# Fitting a nanobody to a Paragonimus dynein light chain

The starting design is a 120-residue nanobody with no well-defined position on its target, a dynein light chain from Paragonimus. Every structure and outcome here comes from computer prediction, with nothing measured at the bench.

Target sequence: MQDNSSHELNSETAFIELNEMPVGMQADAVRFTVDAMNKNHDEGIVAAYVKRVFDRTYEPSWHCVVGRNFGSCVGHEGRSFTYFYLRENAVLLFKCG

Starting nanobody: DVQLVESGGGLVQPGGSLRLSCAASGDPYRFIKMGWYRQAPGKQRELVATIPSYGRTNYADSVKGRFTISRDNAKNTVYLQMNSLRPEDTAVYYCNADRLTVDGSEIDYWGQGTLVTVSS

Co-folded model of the target and the binder:
């Protein structure tokens, strides 16, 4: 059963590992991350941008981690968490504050 | 590239109503703030109303209680409902939208404007 599921996963260029966001918000997370990665390779700059734009778009306080290999354990507000892979990075984005 | 397109302007009698719309074309970015400004002949462009993606709207004192700004974040569209229109509301109305750049600065976009004429 690879047809529809694989097509959906690949059409966003992101592999969603765990998502607790509304679909529109999660789509924004991917789009903002793609835009930042297209303009800068530095994971810290990408994370800072995604966090800042989410704070301005969806109300603070958001937190973002971007990197190739990390462990994480976080508390977060309801419907305000996503964890996905994009290109060679894992992206963790959540609201807590 | 992003383009803002206003619509809904026209000629209306005093006391009438108009609804302006402004749609963003191009990139699906979410704007962090959208708003309306106006410029009457011989006057400086002035703020009418702003609406952030979240939080409070702001209105110029001259339009409070008569104008209502709203937005559809999913469509990058902002609206201005103008009620109880007066001759002094006659102006070209401009849509404005702000986006945050990766380097942390803000970029403003402006529409070409739509003319609102309130005359007896």
């Amino acid at each position: 059963m690879q047809d529809n599921s694989s097509h959906e996963l690949n059409s966003e260029t992101a592999f969603i590992e765990l998502n607790e966001m509304p679909v529109g918000m999660q789509a924004d997370a991917v789009r903002f991350t793609v835009d930042a990665m297209n303009k800068n390779h530095d994971e810290g700059i990408v994370a800072a941008y995604v966090k800042r734009v989410f704070d301005r778009t969806y109300e603070p306080s958001w937190h973002c981690v971007v990197g190739r290999n990390f462990g994480s354990c976080v508390g977060h507000e309801g419907r305000s968490f996503t964890y996905f892979y994009l290109r060679e990075n894992a992206v963790l984005l959540f609201k807590c504050g | 590239d992003v383009q803002l397109v206003e619509s809904g302007g026209g000629l209306v009698q005093p006391g009438g109503s108009l609804r302006l719309s402004c749609a963003a074309s191009g990139d699906p970015y979410r704007f962090i703030k959208m708003g309306w400004y106006r410029q009457a002949p011989g006057k400086q462009r002035e703020l009418v109303a702003t609406i952030p993606s979240y939080g409070r709207t702001n209105y110029a004192d001259s339009v409070k209680g008569r104008f209502t700004i709203s937005r559809d974040n999913a469509k990058n569209t902002v609206y201005l409902q103008m009620n109880s229109l007066r001759p002094e509301d006659t102006a070209v109305y401009y849509c404005n939208a702000d986006r945050l750049t990766v380097d942390g600065s803000e970029i403003d976009y402006w529409g070409q404007g739509t003319l609102v004429t309130v005359s007896s």

Numbering runs sequentially along each chain rather than by an antibody scheme. Swaps are always in the nanobody, and each mutant is built on and compared with the baseline, the best design so far.

## CDR1 and CDR2

What happens if CDR2 takes on an acid, Y54→E? The mutant ranks lower. Neither version settles on the target, so contacts cannot tell us why trading an aromatic ring for a negative charge costs something.

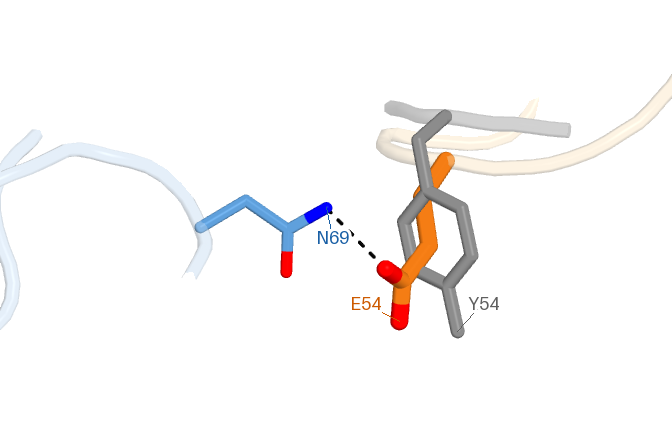
Y54→E near target N69, with the old binder laid onto the new pose; close-ups show old side chains gray, new ones orange and target residues blue. Each close-up shows one of several predicted models, with close polar atoms joined by dashes; the text goes by what most predictions agree on, which may be fewer bonds.

What about three smaller residues, P28→G + R30→S + S53→G? Computed binding goes up, and this becomes the baseline. A defined pose appears, with binder S30 hydrogen-bonding to target R31 and D35 and resting against R31 and F32. The new glycines only graze the target. Removing an arginine beside target R31 may relieve repulsion, and glycine may let the loops adjust, but no swap can claim the gain alone.

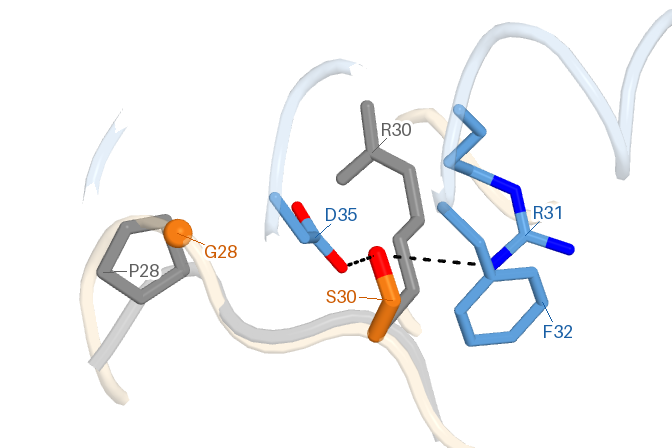
R30→S and P28→G with target R31, F32 and D35.

How does CDR1 take G28→W + I32→V? The pair is predicted to diminish binding sharply, and the pose dissolves. Binder G28 had skimmed target D35 and K39, while binder I32 sat against target F32 and V53. Tryptophan may be too bulky, valine too short, or both.

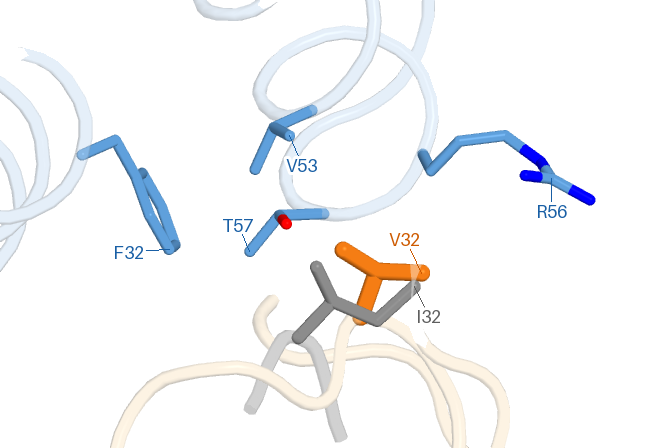
I32→V with target F32, V53, R56 and T57.

And a swap in each loop, S30→G + Y54→F + G104→H? This mutant ranks far lower, with no reliable placement. Glycine removes the hydroxyl of binder S30, a hydrogen-bonding group beside target R31 and D35. Phenylalanine keeps the ring that lay against target P22, G24 and Y58, and histidine adds bulk near target R52. Any of them could contribute.

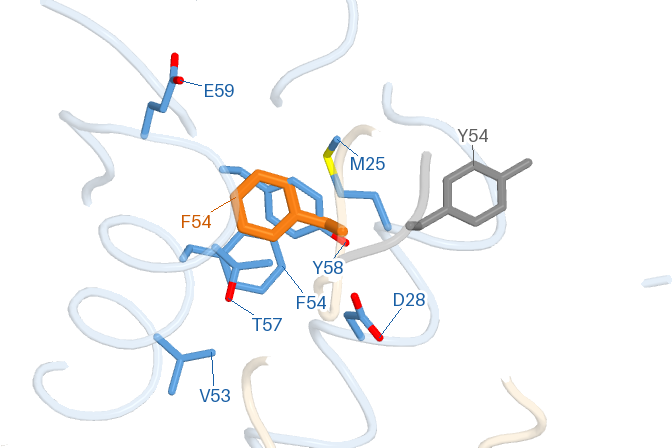
Y54→F with target residues including M25, D28, T57 and Y58.

## The CDR3 tip and neighboring loops

What do two isoleucines do, R56→I + V102→I, in CDR2 and CDR3? They outperform the baseline in silico, and both are carried forward. Binder position 56 gives up a salt bridge to target E59 but stays against target Y58. Binder V102 had touched target K39 and made a backbone hydrogen bond to R52; isoleucine instead nestles against target A36, I45 and Y49. Filling that hydrophobic patch plausibly outweighs the lost polar contacts, though the swaps are not separated.

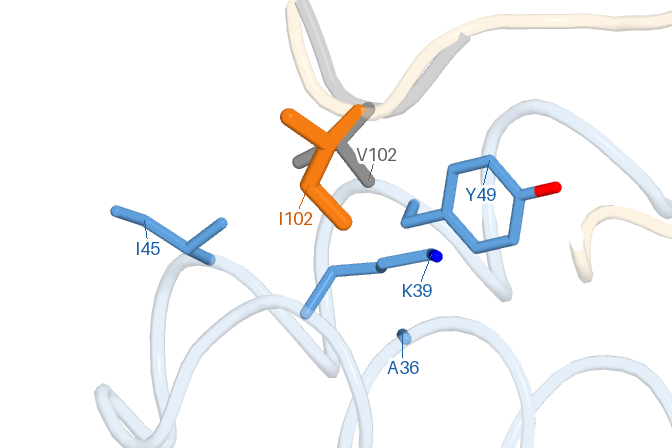
V102→I with target A36, K39, I45 and Y49.

What follows from Y29→R in CDR1? Affinity is expected to fall steeply. Binder Y29 only brushes target D35 and K39, yet with arginine the model cannot place the nanobody. A positive charge beside target K39 might be unwelcome.

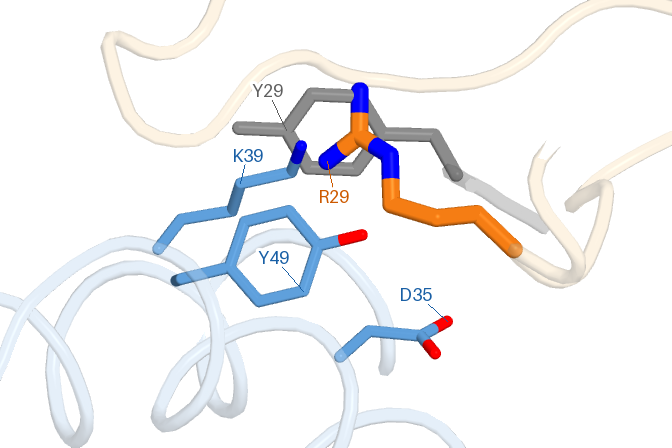
Y29→R with target D35, K39 and Y49.

And Y29→F, which keeps the ring? It too ranks far lower and loses the pose. Charge therefore cannot be the whole story at this position. Both replacements lack tyrosine's hydroxyl, which may matter, but the faint contacts do not explain such large losses.

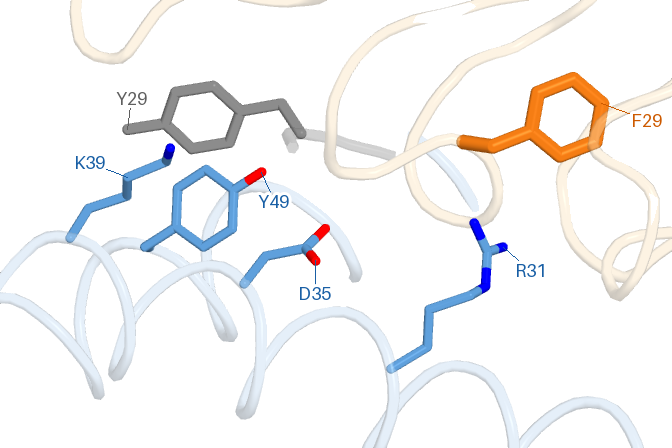
Y29→F with target R31, D35, K39 and Y49.

What if two isoleucines turn polar, I32→S + I56→Q? Computed binding drops a long way, and no dependable pose remains. Binder I32 had covered target F32 and V53, and binder I56 had leaned on target Y58. Polar side chains are probably poorer partners for those surfaces, although we cannot divide the loss between them.

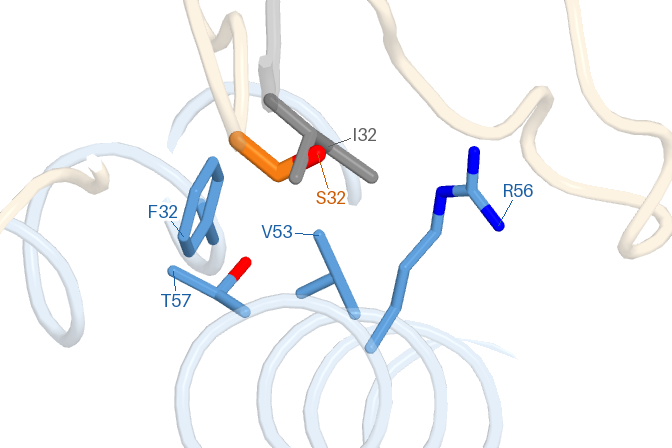
I32→S with target F32, V53, R56 and T57.

## CDR2 and the base of CDR3

What does a lysine do in CDR2, P52→K? It is predicted to boost binding and joins the baseline. Proline hardly reached target T57, whereas lysine lies against it, although binder E106 loses contact with target R56. The longer reach may help, as may a positive charge near target E59.

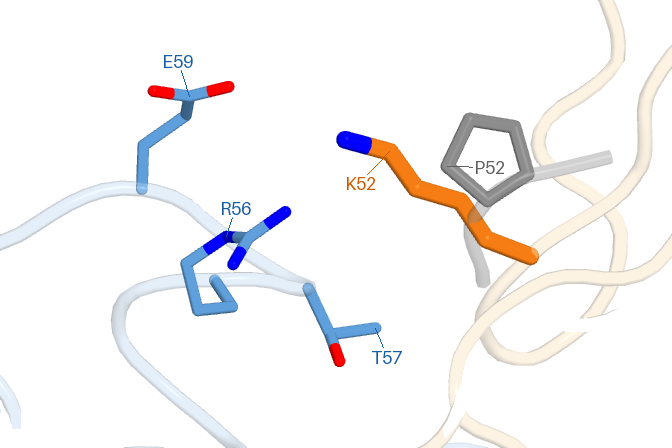
P52→K with target R56, T57 and E59.

Does moving a branch point matter, with L100→I in CDR3? The ranking is essentially unchanged, so leucine stays. Both isomers make a backbone hydrogen bond to target Y49 and press on Y49 and V53. Contact with target R52 gives way to contact with R56, apparently an even trade.

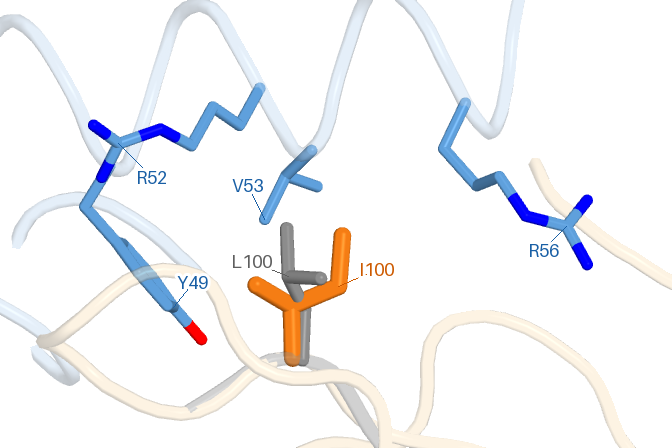
L100→I with target Y49, R52, V53 and R56.

What about that swap in company, D98→V + R99→I + L100→I? The trio is expected to enhance affinity and forms the new baseline. Binder I100 makes the same contacts as when tried alone, and positions 98 and 99 have no lasting target contact before or after. Elsewhere, binder D27 gains a backbone hydrogen bond to target K39 and binder Y29 meets target Y49, though binder K33 approaches the like-charged target R56. Since L100→I alone was neutral, the two β-branched neighbors may act indirectly by shaping the loop.

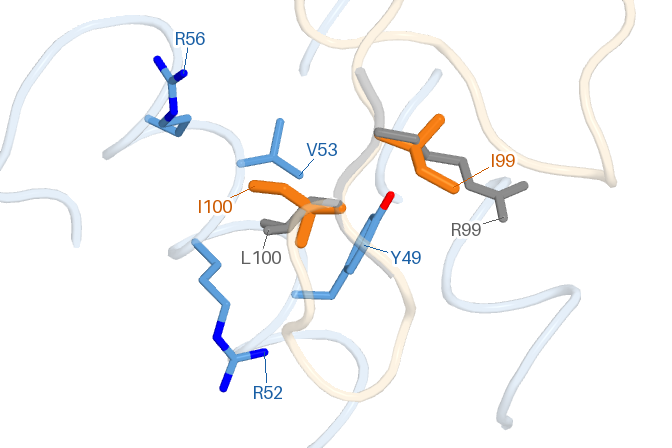
L100→I and R99→I with target Y49, R52, V53 and R56.

## Across the three loops

How does D27→E + Y54→M + I102→Q fare? It underperforms in silico. Binder position 27 loses its backbone bond to target K39. Methionine preserves the tyrosine's contacts and adds target M25. Glutamine keeps target I45 and gains a backbone bond to R52, but leaves A36, K39 and Y49. A polar amide on that hydrophobic patch is a plausible cost, though not an isolated one.

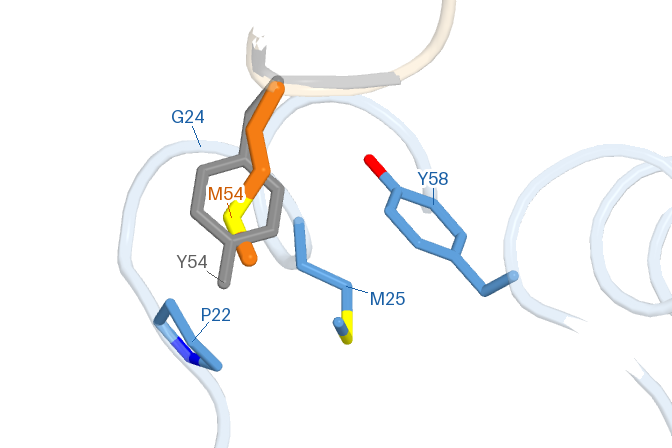
Y54→M with target P22, G24, M25 and Y58.

Next, what of F31→N + I32→A + I100→Q? The mutant is predicted to bind much more weakly. Binder N31 reaches further into the interface than the phenylalanine did, hydrogen-bonding to target Y49, and binder Q100 bonds to the backbone of target V53. But alanine leaves target F32 and V53, and binder positions 29 and 100 both let go of target Y49. The new hydrogen bonds seem not to repay the lost packing.

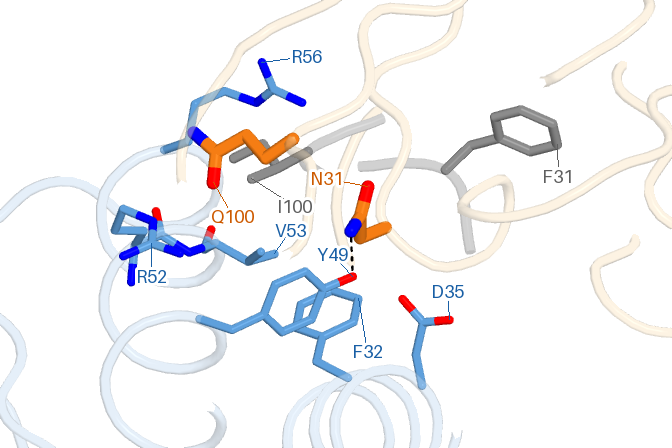
I100→Q and F31→N with target residues including F32, Y49, V53 and R56.

Where does Y29→K + K52→T + G104→S land? Far below the baseline in the ranking. Lysine at binder position 29 abandons the tyrosine's contacts with target K39 and Y49. In this baseline, binder K52 forms a salt bridge with target E59 and hydrogen bonds to the backbone of R56 and T57; threonine keeps only the packing against T57. Binder S104 adds hydrogen bonds to target A48 and R52, evidently too little compensation.

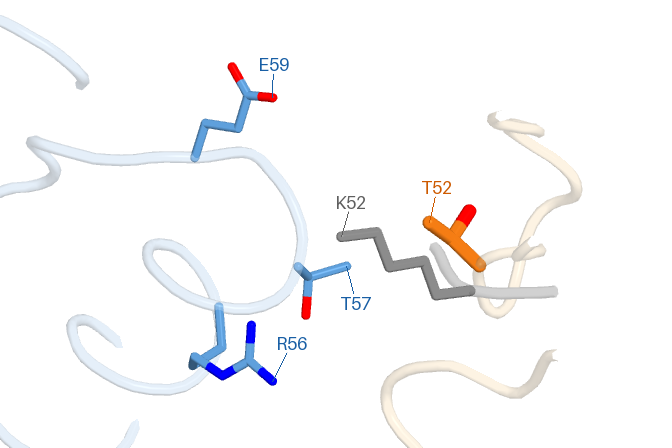
K52→T with target R56, T57 and E59.

What does a larger ring do in CDR1, F31→W? Computed binding goes down. Phenylalanine just grazes target F32, and tryptophan just grazes target R31 and F32. The extra bulk buys little contact, and the contacts leave the loss unexplained.

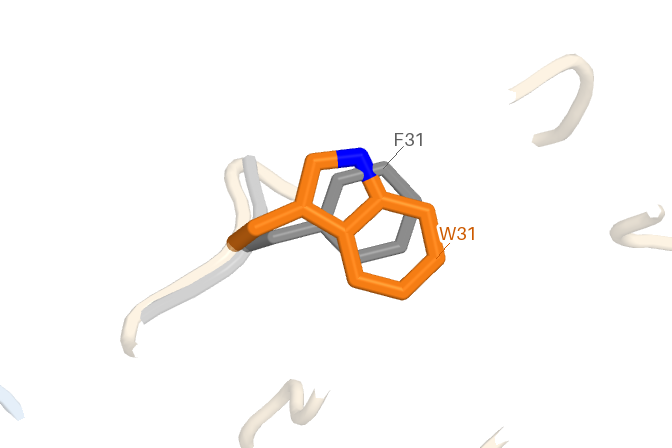
F31→W, with no target residue close enough to be drawn.

What happens when two glycines are replaced, G53→T + G104→P? The pair underperforms by a wide margin in silico. Binder T53 hydrogen-bonds to target D28 and binder P104 rests on target R52, where the glycines made only glancing contact. However, binder K52 loses its salt bridge to target E59, binder Y54 leaves target P22, and binder I32 leaves target R56. Bulkier, stiffer residues may push the loops out of register.

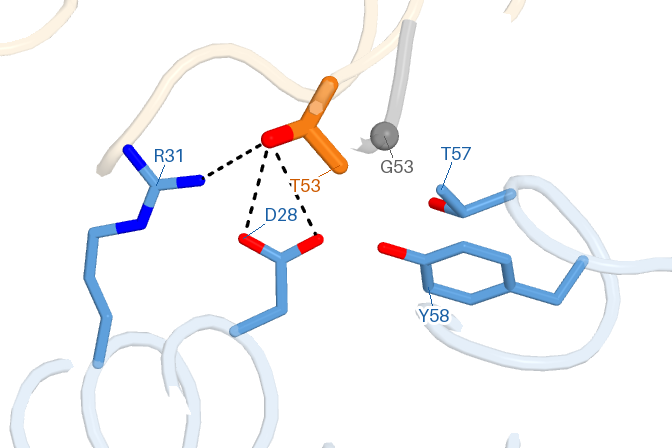
G53→T with target D28, R31, T57 and Y58.

## What this target wants

The best design carries P28→G + R30→S + P52→K + S53→G + R56→I + D98→V + R99→I + L100→I + V102→I. It ranks far above the start and has a confidently predicted interface.

Final nanobody: DVQLVESGGGLVQPGGSLRLSCAASGDGYSFIKMGWYRQAPGKQRELVATIKGYGITNYADSVKGRFTISRDNAKNTVYLQMNSLRPEDTAVYYCNAVIITIDGSEIDYWGQGTLVTVSS

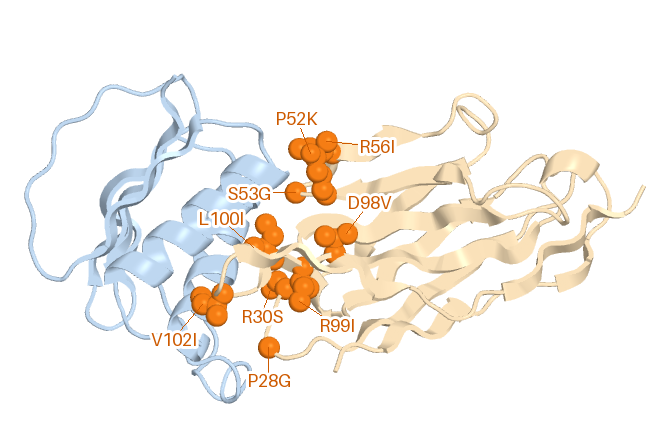
The final complex, with the target pale blue, the binder pale orange and side chains that differ from the start as orange spheres.

The predictions favor aliphatic side chains on the target's helical face: binder I32 on target F32 and V53, leucine or isoleucine at binder position 100 on target Y49 and V53, and binder I102 on target A36, I45 and Y49. Binder Y54 and I56 cover target Y58, while hydrophobic residues at binder positions 98 and 99 may support CDR3.

Around this core, they favor a small hydrogen-bonding serine at binder position 30 for target D35, a lysine at binder position 52 reaching target E59, and tyrosine at binder position 29 against target K39 and Y49. Binder E106 adds a salt bridge to target R56.

The models argue against replacing binder Y29 or enlarging binder F31. Less directly, because those swaps came in groups, they discourage shortening binder I32, making the packing isoleucines polar, or filling in the glycines at binder positions 28, 53 and 104. Extra hydrogen bonds are not predicted to pay when existing packing is lost along the way.